The target was the flagellar secretion chaperone FliS from Oceanospirillales.

Target sequence: MSTTPTDLYKSVEQDNEIPPHERVRMLLNTAITKLERAQQAHKEGDVVGRGELMGDVVTIIGFLQAALDKDQGGEIADNLDALYDYMTRRLGAFYLDQSLDSLVEVGKLLEDMREAWDGVAEQMKDQ

Starting nanobody, numbered sequentially along the chain: DVQLQASGGGSVQAGGSLRLSCVASQNIDTFWVMGWYRQVPGSQRERVALIVRDDPDYAGSVEGRFTISRDNAKNSIYLQMNNLKPEDSAVYYCRAFKWGSYWGQGTQVTVSS

Predicted structure:
Amino acid sequence: MSTTPTDLYKSVEQDNEIPPHERVRMLLNTAITKLERAQQAHKEGDVVGRGELMGDVVTIIGFLQAALDKDQGGEIADNLDALYDYMTRRLGAFYLDQSLDSLVEVGKLLEDMREAWDGVAEQMKDQ
Amino acid sequence: DVQLQASGGGSVQAGGSLRLSCVASQNIDTFWVMGWYRQVPGSQRERVALIVRDDPDYAGSVEGRFTISRDNAKNSIYLQMNNLKPEDSAVYYCRAFKWGSYWGQGTQVTVSS
Repeated sequence: MSTTPTDLYKSVEQDNEIPPHERVRMLLNTAITKLERAQQAHKEGDVVGRGELMGDVVTIIGFLQAALDKDQGGEIADNLDALYDYMTRRLGAFYLDQSLDSLVEVGKLLEDMREAWDGVAEQMKDQ
Repeated sequence: DVQLQASGGGSVQAGGSLRLSCVASQNIDTFWVMGWYRQVPGSQRERVALIVRDDPDYAGSVEGRFTISRDNAKNSIYLQMNNLKPEDSAVYYCRAFKWGSYWGQGTQVTVSS
């Protein structure tokens, strides 16, 4: 049951019935799940599994960042771009120090973004 | 509601320095991004510097001259502006971002030649 980030992105992008905000939620959920699994893999000493899961998370963050409309998105796009850059750099620091702090921090940011995104989706339903 | 109070603007000669401060009404750890923008009359606001946690990002025109920083204990961010140039003259606004945006009132910076 392994889905690569590229396959996920293509399936979400090609499904015209998936609303744009739901596409972002699906990517966030996938990244959160893979990052949790990477933390567990690290605790179990599964270096290869952790590396693959972390690589998938970096790829998903890259898709989210690439989808930003910097020409039309203004300050919001600028701020999200900086946030995604931070996440990628923070995950890269793990390869240098092997500290779970890097993975935990990025996980919390992704969860916080999902929670905020869920709030926007709920408001759209009420409208 | 989040309130941001910017201060520290003023007039200085080219080559001088100023330090801007922005104090938030709540814990700044709750925001994803904070930063500074500036605006000259008749132009759009432009990004000057952003900070995510302790990781800054600068516009190319100010890199090497400006430093953004934060102090969580004081719920504040700062912009140290060195080697100021006349083209840095603008109204400077601080911003906090977590999906929504909160803007401070501007503080005027005027750099004379």

All structures and outcomes were computed by prediction, and none was confirmed by experiment.

The first step made the mutation V52G in the binder's CDR2, where valine lay against target A82, L83 and Y86. With V52G applied, predicted binding was reduced, and the starting design remained the incumbent. No reliable pose emerged, but glycine presumably left this largely hydrophobic patch uncovered.

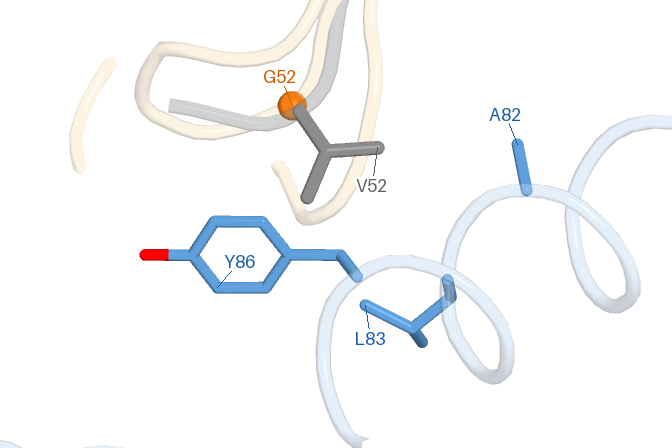
V52G overlaid on the earlier pose near A82, L83 and Y86, with the old side chain gray, the new one orange and target residues blue. Only one of the repeated predictions is pictured each time, with dashes for its possible hydrogen bonds; the description keeps to bonds found in a majority of the models.

Step two, W99V, replaced a CDR3 tryptophan that touched target L80 and W117. The modeled complex suggested tighter binding, and the variant became the incumbent. Valine rested on target G119 instead. A helical glycine leaves a shallow surface, which probably suited a compact side chain.

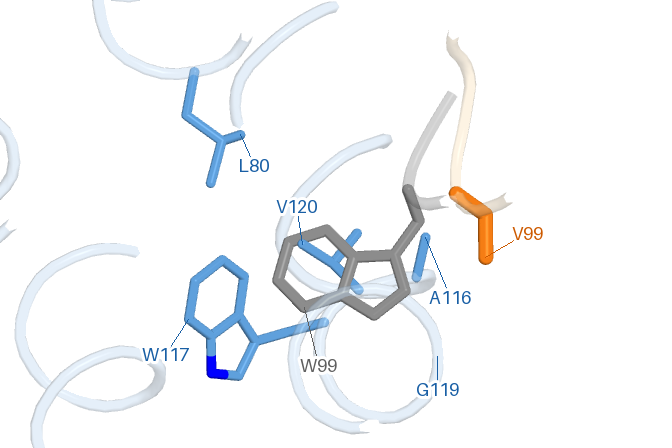
W99V with target L80, W117 and G119.

Step three combined V33S and F97W. In CDR1, V33 had touched target N79, while F97 in CDR3 covered target I76, N79 and L80. The variant was a predicted equivalent of the incumbent and was not kept. S33 hydrogen-bonded to N79, and W97 additionally reached target V120 and Q123. Binder R95 lost target E75 as new salt bridges formed elsewhere, so gains and losses may have canceled.

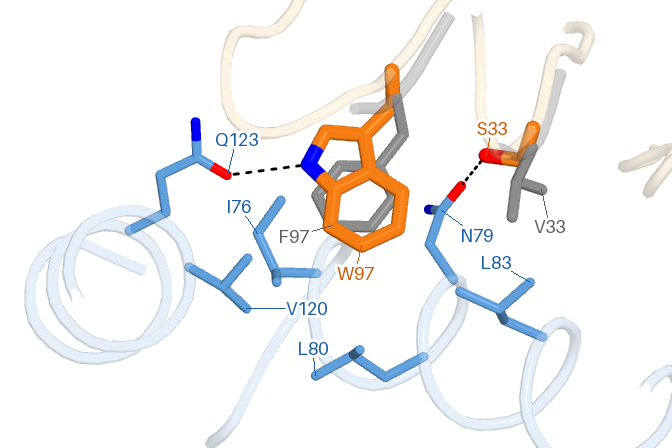
V33S and F97W with target I76, N79, L80, V120 and Q123.

Next came L50H and K98T, replacing a CDR2 leucine on target N79 and A82 and a CDR3 lysine salt-bridged to target D112. In this variant, the predicted hold was far weaker. The complex could not be placed with confidence. Losing the charge pair or introducing a polar ring could each have been responsible.

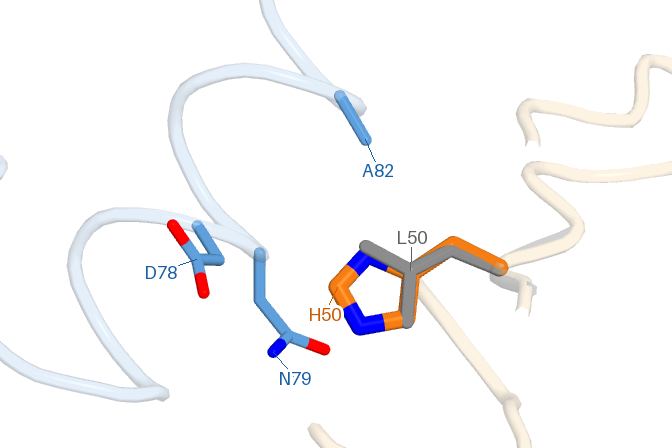
L50H overlaid on the earlier pose near target D78, N79 and A82.

Step five paired F97W with G100R. Binder F97 lay on target I76, N79 and L80, and G100 only grazed target Q123. The prediction was improved binding, and both mutations were carried forward. W97 covered the same residues and R100 found no stable partner, but binder R45 and R95 formed salt bridges to target E75, and binder R47 to target D78. Added positive charge may have suited this acidic surface, though neither mutation was tested alone.

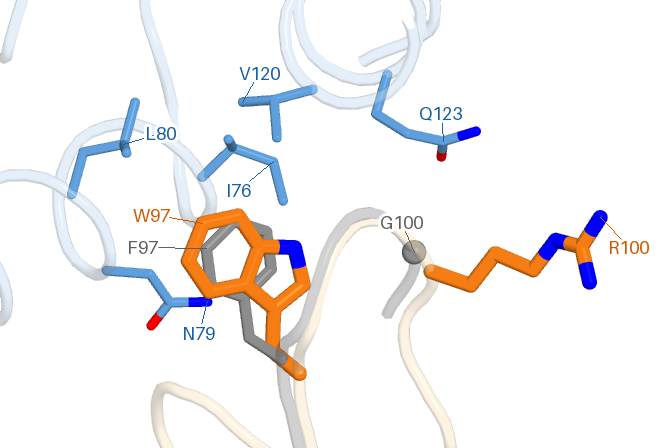
F97W and G100R with target I76, N79, L80 and Q123.

D55G and V99W followed. In CDR2, D55 had touched target Y86 and paired with target R89, while V99 sat on target G119. With both applied, predicted binding fell sharply, and no trustworthy pose remained. Tryptophan had already fared worse than valine at 99, and stripping the side chain from 55 probably added to the cost.

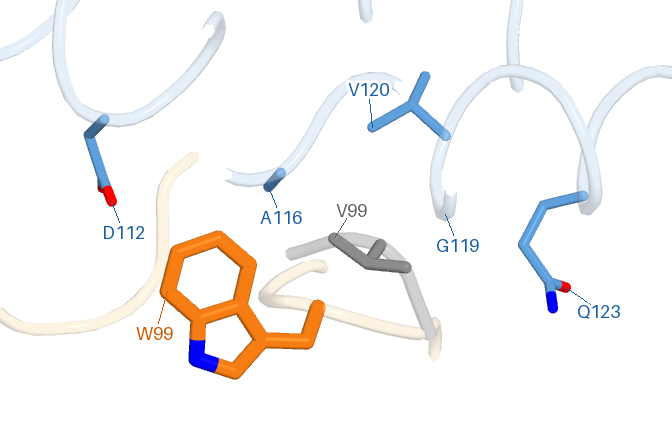
V99W overlaid on the earlier pose near target A116, G119 and V120.

Step seven made W32F and V99N. In CDR1, W32 spanned target L83, D112, M113, A116 and V120 and hydrogen-bonded to D112, while V99 touched target G119. Modeling suggested much looser binding and gave no dependable pose. Phenylalanine lacks the indole NH needed for that bond, and asparagine is polar where valine was not, so either could have hurt.

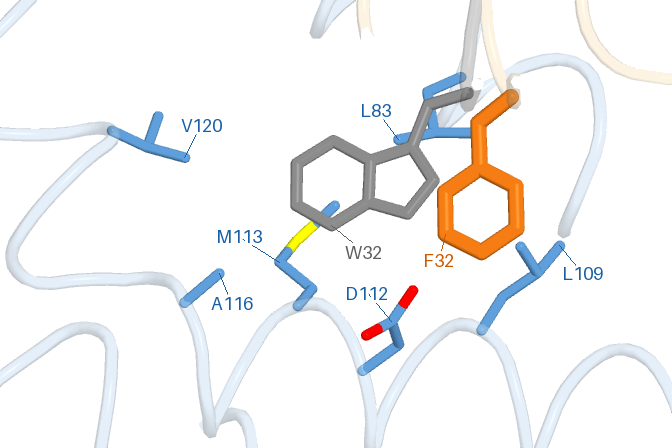
W32F overlaid on the earlier pose near target L83, D112, M113 and A116.

Step eight introduced D55M and R95K. Binder D55 touched target Y86 and was salt-bridged to target R89, as binder R95 in CDR3 was to target E75. The pair made a better predicted binder, which became the incumbent. M55 lay along target D85, Y86 and R89. K95 kept the E75 bridge and hydrogen-bonded to target N79, and binder S101 bonded to E75 as binder Y37 and R45 let go. Broader packing plausibly made up for the lost R89 bridge, but the credit could not be divided.

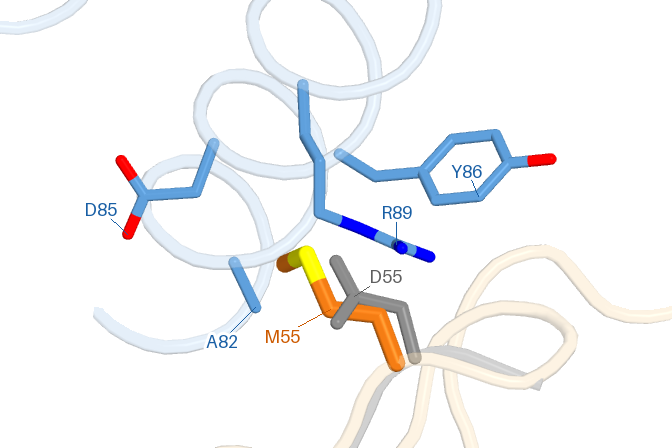
D55M with target D85, Y86 and R89.

V33Q then replaced the binder valine resting on target N79. The variant's predicted hold was weaker. Glutamine gained a hydrogen bond to N79, but binder R47 and L50 left target D78, and binder V52 left target A82. The longer side chain seemed to displace its neighbors.

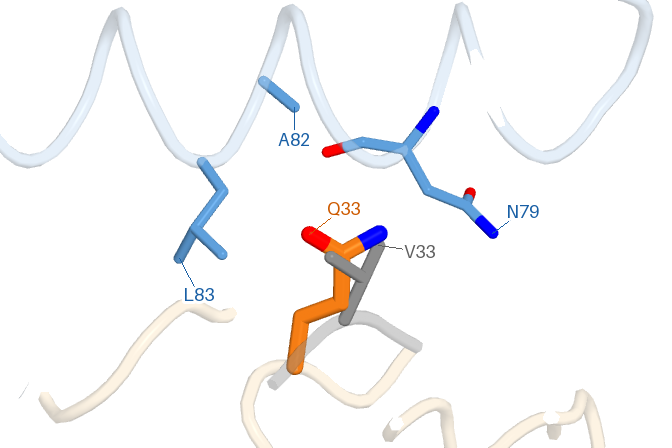
V33Q with target N79, A82 and L83.

In step ten, V99Y changed the binder residue lying on target G119 and V120. Binding was predicted to be compromised. Tyrosine touched target A116 and bonded through backbone to target Q123, while binder W32 lost A116 and V120 and binder K98 lost target D112. The ring apparently intruded on more valuable contacts.

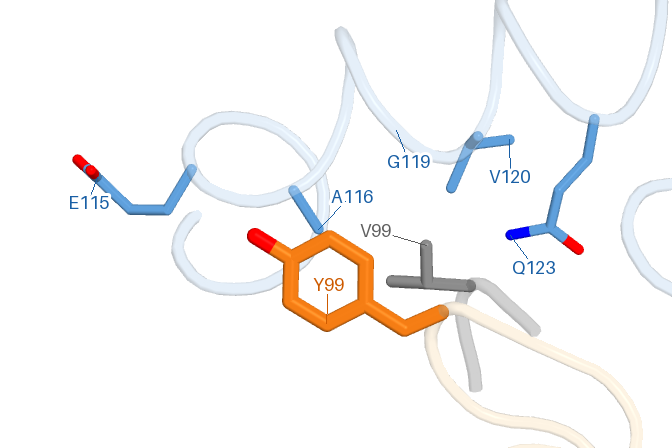
V99Y with target A116, G119, V120 and Q123.

R53K altered a CDR2 arginine that lay on target Y86 and paired with target E105. With it applied, predicted binding was maintained, and the incumbent stayed. Lysine kept Y86 but not the salt bridge, suggesting that this charge pair contributed little.

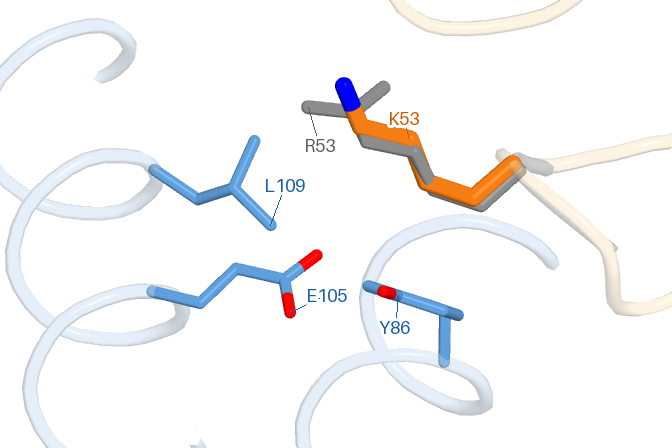
R53K with target Y86 and E105.

Step twelve, K98A, shortened the binder lysine paired with target D112. The model suggested far looser binding, with no convincing pose. As a lone mutation, it pointed to this salt bridge as an anchor, and offered a sufficient explanation for step four.

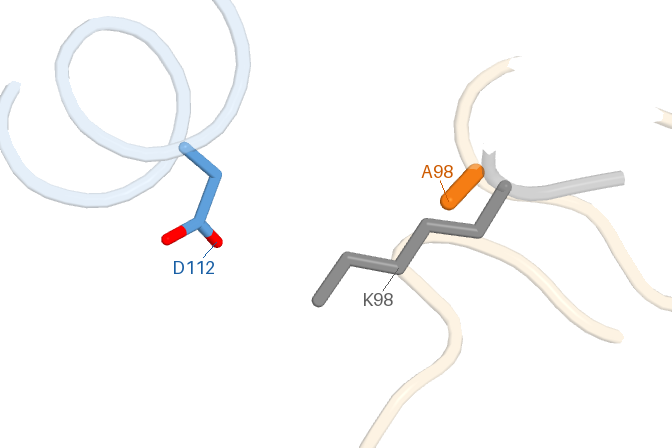
K98A with target D112.

R100G and S101H came together in CDR3, where R100 merely brushed target Q123 and S101 hydrogen-bonded to target E75. They made a poorer predicted binder than the incumbent. H101 turned to target I76 and Q123, G100 stayed marginal, and binder K95 lost its bond to target N79. A disturbed polar network or the reduced positive charge might have been the cause.

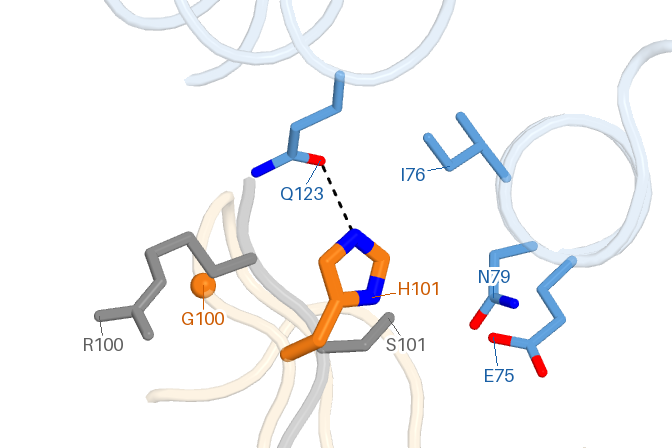
R100G and S101H with target E75, I76, N79 and Q123.

Step fourteen made T30Q in CDR1 and D57K in CDR2, where neither residue had a consistent target contact. The predicted hold was essentially unchanged, and the pair was not kept. Q30 remained free, while K57 touched target A82 and formed a salt bridge with target D85. The contacts did not explain why this brought no gain.

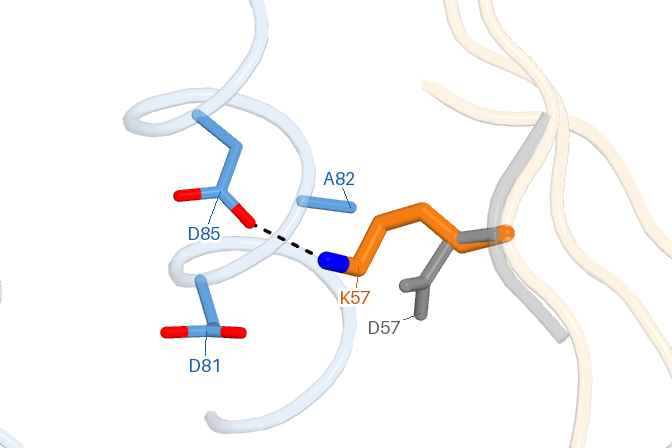
D57K with target A82 and D85.

V52G was then combined with R53A. Binder V52 had covered target A82, L83 and Y86, and R53 had engaged target Y86 and E105. Binding was predicted to be severely compromised. The pose shifted, leaving backbone hydrogen bonds from G52 to Y86 and from A53 to E105. Binder W32 slid off target A116 and V120, and binder R47 approached the like-charged target R89. The two side chains had probably held the binder in register.

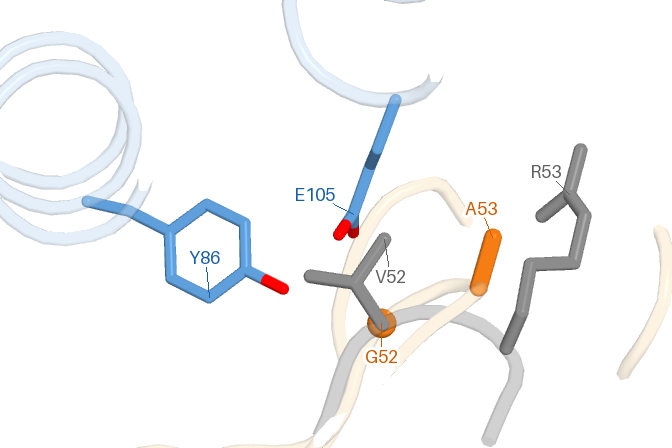
V52G and R53A near target Y86 and E105, with the old binder overlaid on the new pose.

Step sixteen made V33I and W97F, at binder residues touching target N79 and, for W97, also L80 and V120. With these applied, predicted binding was reduced. I33 additionally reached target L83, while F97 touched only target I76 and N79, and the binder lost packing on target D78 and D85. Extra bulk at 33 or a smaller ring at 97 may have spoiled the fit.

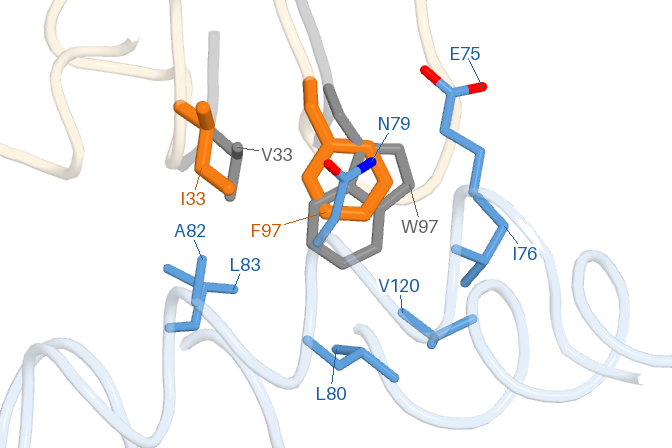
V33I and W97F with target I76, N79, L80, L83 and V120.

W97I and K98L replaced the binder tryptophan on target N79, L80 and V120 and the lysine paired with target D112. The prediction suggested much looser binding and yielded no credible pose. Losing K98 had been enough before, so little could be inferred about isoleucine.

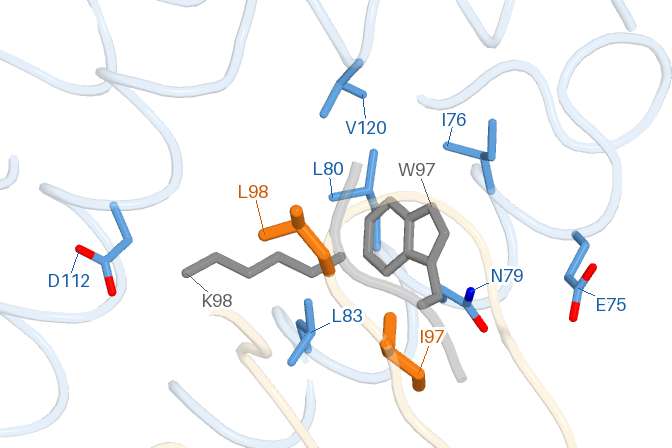
W97I and K98L with target N79, L80, D112 and V120.

Step eighteen, L50F, enlarged the binder leucine lying on target D78. It made a far poorer predicted binder, whose placement was uncertain. There was probably too little room for a rigid ring against this helix.

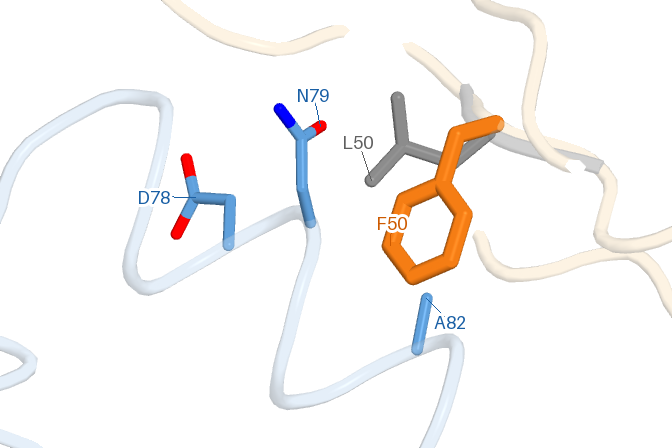
L50F overlaid on the earlier pose near target D78, N79 and A82.

The best design was therefore the incumbent from step eight, carrying D55M, R95K, F97W, W99V and G100R. It had a confidently modeled interface and was predicted to bind far better than the start.

Final sequence: DVQLQASGGGSVQAGGSLRLSCVASQNIDTFWVMGWYRQVPGSQRERVALIVRDMPDYAGSVEGRFTISRDNAKNSIYLQMNNLKPEDSAVYYCKAWKVRSYWGQGTQVTVSS

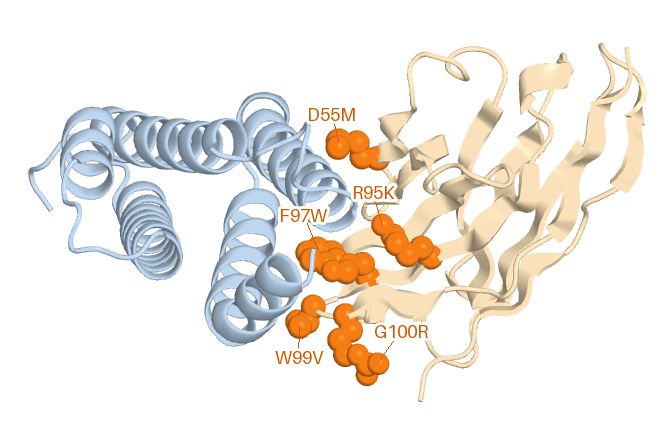
The final complex, with the target pale blue, the binder pale orange and side chains that differ from the start as orange spheres.

The predictions favored a binder that covered the hydrophobic patches of these helices and paired with nearby acidic residues. Binder W32 lay across target L83, M113, A116 and V120, binder W97 covered target N79, L80 and V120, and binder V52 sat on target A82, L83 and Y86. Lysine at binder 98, facing target D112, was the clearest charge requirement. The favored design also offered K95 and S101 to target E75 and a flexible methionine at 55 to target Y86 and R89, while either arginine or lysine served at 53.

Elsewhere the predictions favored modest nonpolar side chains: valine at binder 33 and 99, and leucine at 50. They argued against rings at 50 or 99, longer side chains at 33, glycine at 52 and any loss of the charge at 98. An added hydrogen bond or salt bridge was not enough by itself, especially when it came at the expense of existing packing.